# Fitting a helical minibinder to a Stage 0 sporulation protein A homolog

A protein surface that mixes nonpolar and charged side chains sets a binder two tasks: to shield the oily groups from water, and to leave the charges either solvated or paired. The site considered here, formed by helices and loops of the Stage 0 sporulation protein A homolog from the Terrabacteria group, is such a surface.

The target sequence, which may be one domain of the protein, is: MIYLVEDDESIRELVIYTLKSQGFEAKGFERPSHFWKALEKEKPALLLLDVMLPEEDGICILKKLRMRPDTRKLPIIMLTAKSSEYDTVVGLDSGADDYIPKPFRMMELISRIRALLRRTEDDGAEEYQTGNLYVCPSRHIATVDKKNVNLTLKEYEVLCLLLKNSGTVLSRTQLLNQVWGYEFDGESRTVDVHIRTLRQKLGSAGELVETVRGVGYKINMK

The starting design is a 64-residue minibinder: SRERELREGYRKARKVVRIGLEFPGEDDELVEIFEGFSRVFFPDPEIRDFALRLFRERLAEARQ

Structure prediction before any mutation:
Amino acid sequence: MIYLVEDDESIRELVIYTLKSQGFEAKGFERPSHFWKALEKEKPALLLLDVMLPEEDGICILKKLRMRPDTRKLPIIMLTAKSSEYDTVVGLDSGADDYIPKPFRMMELISRIRALLRRTEDDGAEEYQTGNLYVCPSRHIATVDKKNVNLTLKEYEVLCLLLKNSGTVLSRTQLLNQVWGYEFDGESRTVDVHIRTLRQKLGSAGELVETVRGVGYKINMK
Amino acid sequence: SRERELREGYRKARKVVRIGLEFPGEDDELVEIFEGFSRVFFPDPEIRDFALRLFRERLAEARQ
């Protein structure tokens, strides 16, 4: 079951129809109060949440959901308006799993929903060990030769994404979208800069991060 | 009345078409989605045919 909170009837109904056509159960809510009532009766597997809503804005709802133990891990995609709202939401690191600006491609929204639902159903590796690199995503730990490495949040997220997709080359666009978000209007060179600083901070383990010229980056776990 | 229902249906169809055209995507994909949606959202076949026709017309215009 997917919940959508969106006050525009036409947008709400079109999204709900598309979700159902793709095999999902879906329920739409015009306003936050209707969502809160439904949430107390049944928890969804994923929430699509517009930022601009009557009664209570979507960021406020997001924060409340993250504070509750029963919804803290609920997959949430924020539907944001144009770039200024997006920059504010992403810059505050508001705790959503993904952020998608309006207008969005329906099939891209579906693809992101499927990806998030796979992650929450799969136990990702609780820890990674390759060569002298150890990473525990749940504890936010990274060590090289058993010594802690101080990574920024973005550096850490890049590292974890490469490890999670071990053996697969992730393009700069994939890394940009997955780590900085779909509507980040910065250049793909932002990824290159973060890879460079990540390698530098990993020291001897930095060579584990492989550049595939013209394609992207990967880590091969042995 | 029937006449009042049709006027409301046409008004709603114009609004929904405008909203549907805001979504990016390939023309064939958008038409397929909108056609399926219109069967559910507009049970009256006259309003449904109008909405779909208008959607295709406006989509073609947007390409120019």

All structures and effects of substitution come from computation, and none has been measured experimentally. Each mutant is made from and compared with the working design, the best one so far. Residues belong to the binder unless assigned to the target. The starting design cannot be placed on the target with confidence.

## K15H/G25Y

The K15H/G25Y mutant is predicted to bind worse. It removes a positive charge from helix 1 and puts an aromatic ring on a flexible loop position. Neither design docks reliably, so contacts cannot explain the result.

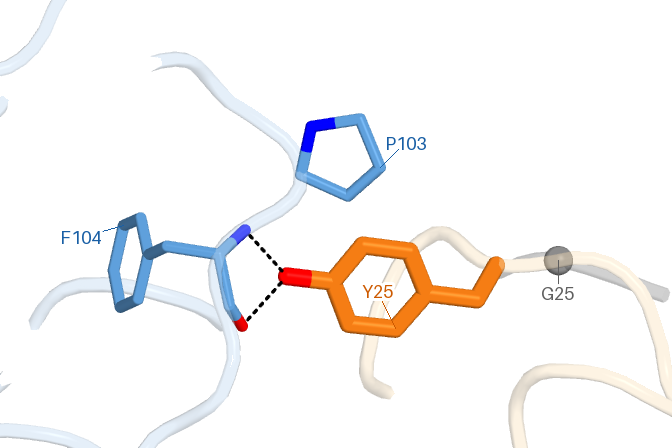
G25Y near target P103 and F104, with the old binder laid onto the new pose, the old residue in gray, the new in orange and target residues in blue. Each close-up shows one of several predicted models, with close polar atoms joined by dashes; some don't hold up in repeat predictions, and the text doesn't count them.

## F23M

F23M, which exchanges a ring in helix 1 for a flexible thioether chain, reduces predicted binding. The binding mode remains undefined, and the starting sequence is retained.

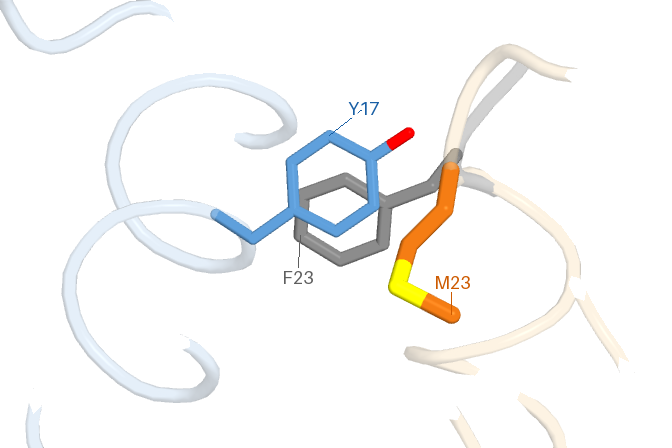
F23M near target Y17, with the old binder laid onto the new pose.

## G20A

With G20A, computed binding goes up sharply, and this mutant becomes the working design. The binder now adopts a defined pose in which A20, in helix 1, only grazes target L14. So small a contact seems insufficient to explain the gain. Alanine favors helices more than glycine does, and may steady the surface that helix 1 presents.

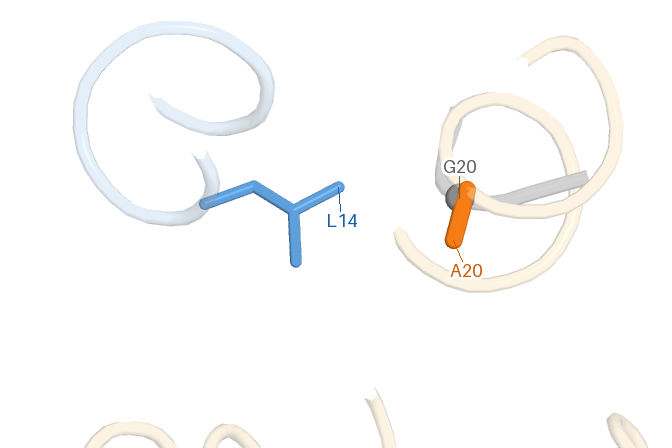
G20A beside target L14.

## F23M in the A20 background

Here F23M is expected to hurt greatly. F23 rests against target I11, L14, F104 and M106, whereas the methionine mutant has no dependable placement. In this background, the rigid ring may be needed to seat helix 1 on that nonpolar patch.

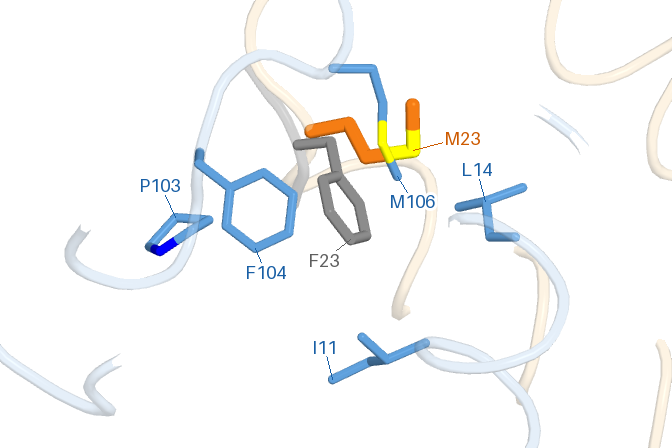
F23M laid onto the earlier pose, with target I11, L14, P103, F104 and M106.

## E26D

The E26D mutant is a much poorer predicted binder. Loop residue E26 only brushes target R105, yet shortening it by one methylene leaves the pose uncertain. The charge is conserved, and this marginal contact does not explain the loss.

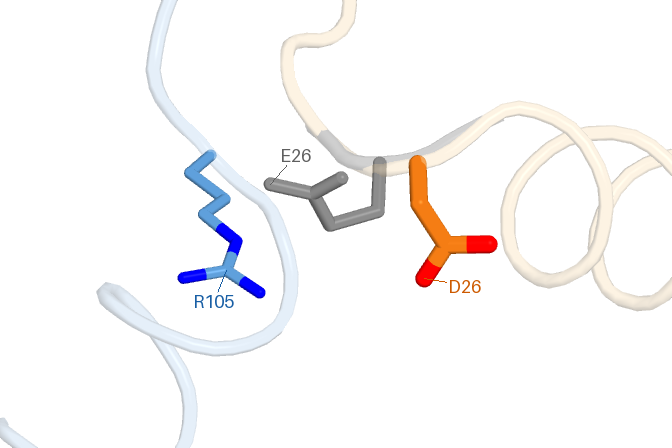
E26D laid onto the earlier pose, with target R105.

## P24I/I33P/F37Y

Predicted binding is greatly reduced by P24I/I33P/F37Y, and the pose is no longer defined. Beforehand, P24 in helix 1 meets target P103, F104 and R105. In helix 2, I33 meets target M106, and F37 covers target E13, L14 and Y17. A proline within helix 2 plausibly disrupts its backbone hydrogen bonds, but the three effects cannot be separated.

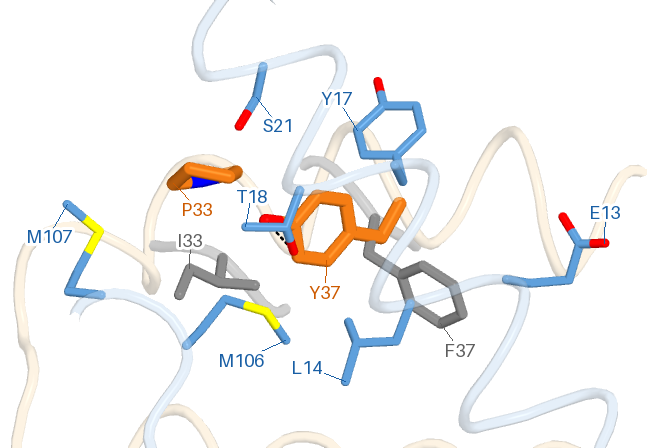
F37Y and I33P with target E13, L14, Y17, T18, S21, M106 and M107.

## F37I

F37I sends computed binding steeply down. The ring that lies across target E13, L14 and Y17 is gone, as is any reliable pose. Isoleucine is also hydrophobic, which suggests that the breadth and flatness of phenylalanine matter here.

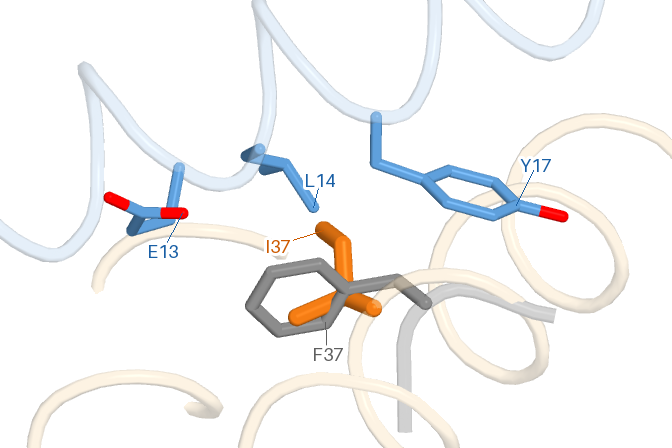
F37I laid onto the earlier pose, with target E13, L14 and Y17.

## E22Q/P24L/P43K

E22Q/P24L/P43K improves predicted binding, and all three substitutions are carried forward. In helix 1, neutral Q22 settles against target P103, which E22 scarcely reaches. L24 meets target L14 and M106 instead of the loop that proline contacts. Loop position 43 makes no persistent contact in either form.

The surrounding interface also shifts. K15 gains a salt bridge to target D8, I19 meets target I11, and F23 exchanges target L14 for P103. E29 loses both its salt bridge to target R105 and its contact with target M107. Helix 1 appears to reseat, although no single substitution can be credited.

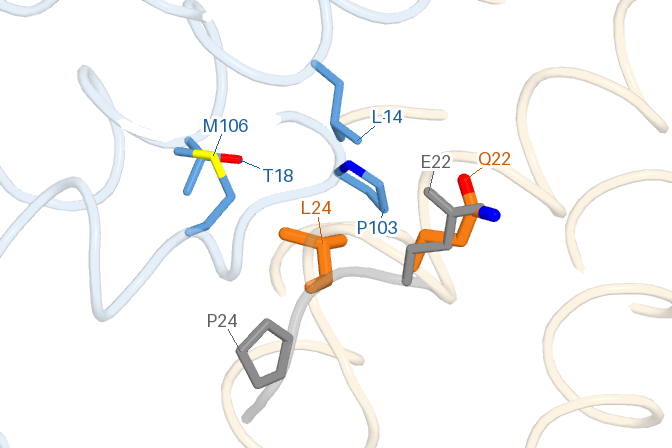
P24L and E22Q with target L14, T18, P103 and M106, the old binder laid onto the new pose.

## G36D

The G36D mutant is predicted to bind worse. G36 in helix 2 hardly reaches target Y17, while aspartate presses against it. The added contact may cost more than it returns, since a carboxylate beside an aromatic ring can lose some of its hydration.

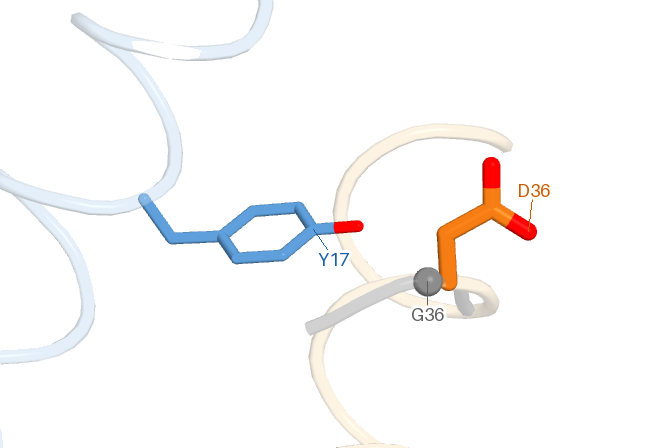
G36D beside target Y17.

## D27A

D27A leaves predicted binding essentially unchanged and is not adopted. Neither side chain at this loop position holds a steady contact with the target.

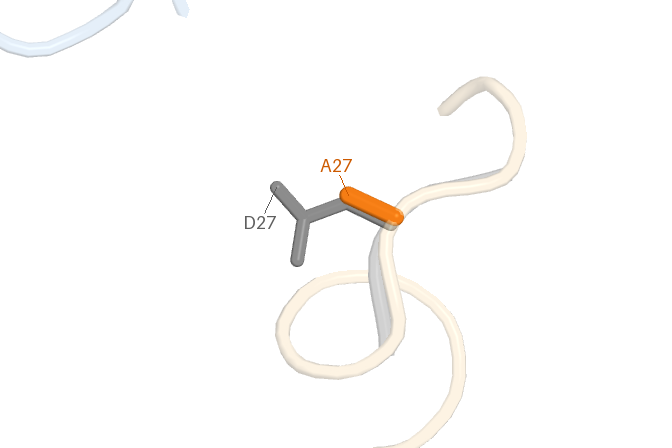
D27A, with no target residue close enough to be drawn.

## F23M/I33T

F23M/I33T gives a better predicted binder and becomes the working design. M23 keeps the contacts with target I11 and F104 and the main-chain hydrogen bond to target M106, but its other packing moves from target P103 and M106 to L14 and V15. T33, like I33 before it, lies against target Y17 and T18. Elsewhere, E26 and D27 form salt bridges with target R105, D27 meets target M107, and L24 leaves target L14.

Because F23M is unfavorable in two earlier backgrounds, its acceptance here probably depends on T33, on the preceding triple substitution, or on both.

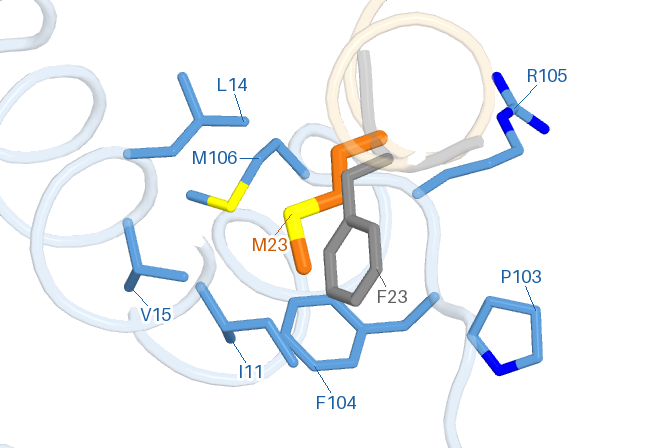
F23M among target I11, L14, V15, P103, F104, R105 and M106.

## T33I

The reversion T33I is expected to hurt, so threonine stays. Isoleucine retains target Y17 but loses T18, M23 shifts from target V15 to M106, and both loop salt bridges to target R105 disappear. This mutant isolates a benefit of threonine alongside M23. Its smaller, more polar side chain may let helix 2 sit more favorably.

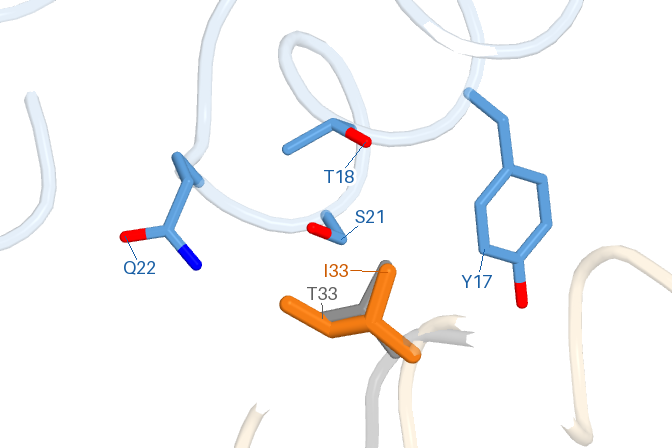
T33I with target Y17, T18, S21 and Q22.

## V40A

Computed binding stays about level with V40A, and valine is retained. Either residue at this helix 2 position only skims target Y17. The G36 backbone gains a hydrogen bond to that tyrosine while T33 loses target T18, changes that may offset each other.

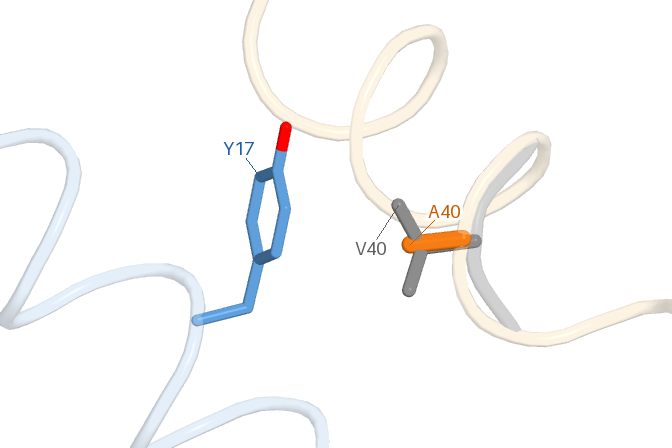
V40A beside target Y17.

## S38I

S38I is expected to help and enters the working design. Neither residue at this helix 2 position contacts the target steadily, but nearby F34 now engages target L14, T18 and M106. Isoleucine may therefore act indirectly, adjusting the binder's internal packing. L24 loses target M106, and E26 and D27 lose their salt bridges to target R105, which suggests that those pairings are dispensable.

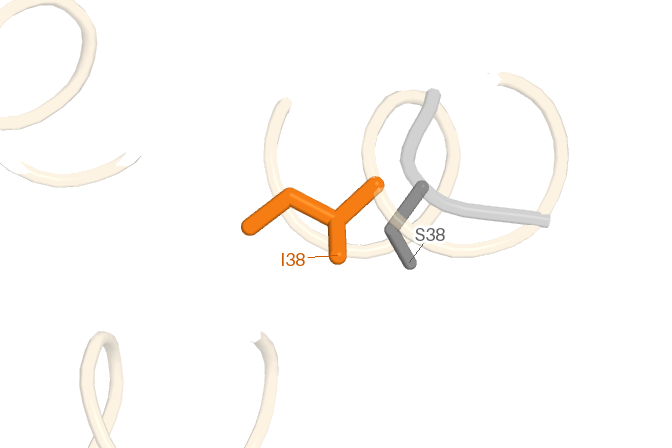
S38I, with no target residue near enough to be shown.

## V16S

V16S is predicted to bind far worse. V16 in helix 1 makes only glancing contact with target S10, yet the serine mutant cannot be placed reliably. A likelier cause than that contact is the loss of nonpolar packing that supports the binder's fold.

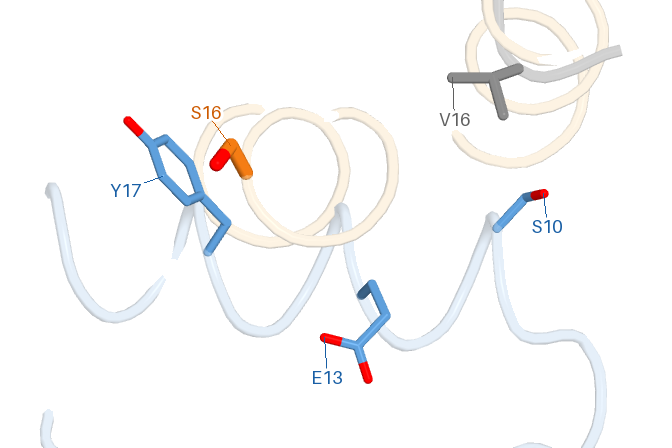
V16S laid onto the earlier pose, with target S10, E13 and Y17.

## Q22R/F34R/F37I

Computed binding falls sharply with Q22R/F34R/F37I, and no clear pose survives. The substitutions replace Q22 on target P103, F34 on target L14, T18 and M106, and F37 on target E13, L14 and Y17. Arginine probably suits the largely nonpolar surroundings of position 34 poorly. However, F37I alone is very damaging in an earlier background and could account for the loss.

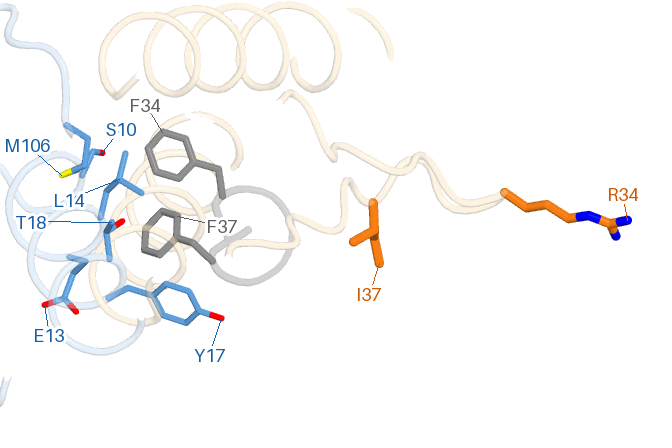
F37I and F34R laid onto the earlier pose, with target S10, E13, L14, Y17, T18 and M106.

## D27A in the M23/T33/I38 background

Predicted binding is again about the same with D27A, and aspartate remains. Alanine preserves the contact with target M107, so that contact appears not to need the carboxylate.

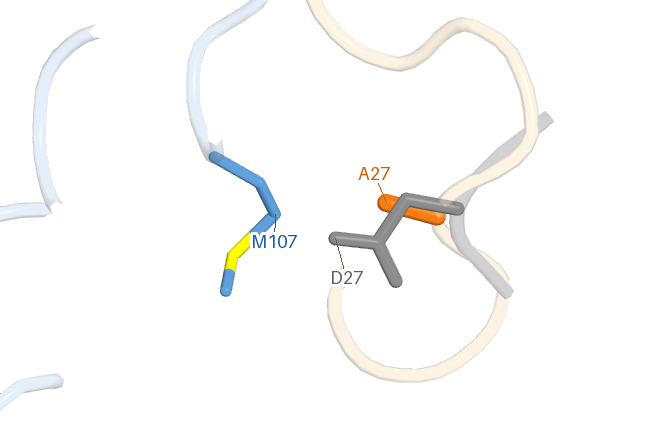
D27A beside target M107.

## G20A/E22Q/F23M/P24L/I33T/S38I/P43K

The best design overall combines these seven substitutions. It has a confidently modelled interface and is predicted to bind far better than the starting design.

Its sequence is: SRERELREGYRKARKVVRIALQMLGEDDELVETFEGFIRVFFKDPEIRDFALRLFRERLAEARQ

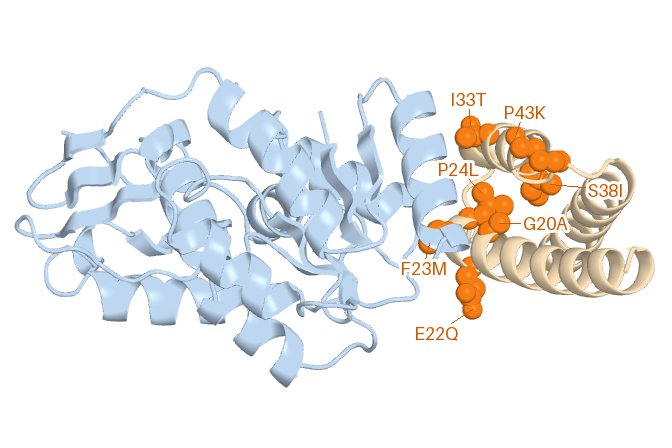
The final complex, with the target in pale blue, the binder in pale orange and side chains that differ from the start as orange spheres.

The predictions favor two helices that together cover the nonpolar patch around target L14 and M106. On helix 1, I19 meets target I11, and Q22 meets target P103. M23 lies against target I11, L14, F104 and M106, and its backbone hydrogen-bonds to that of target M106. On helix 2, L30 covers target T18, M106 and M107, F34 spans target L14, T18 and M106, and T33, F37 and V40 line target Y17. Toward the acidic edge, F41 rests on target E9 and E13, while K12 and K15 pair with target E9 and D8, respectively. Several of these roles are inferred from the model alone, without a separate substitution to test them.

The favored side chains are phenylalanine at 37 and a large nonpolar residue at 23, with methionine succeeding only in the later background, where threonine is preferred to isoleucine at 33. Valine at 16, alanine at 20 and isoleucine at 38 are also favored despite little direct contact, probably because they shape the binder itself. Positions 27 and 40 tolerate alanine. The predictions argue against serine at 16, aspartate at 26 or 36 and isoleucine at 37. With less certainty, because they are tested only in combination, they also argue against proline within helix 2 and a charge at 34.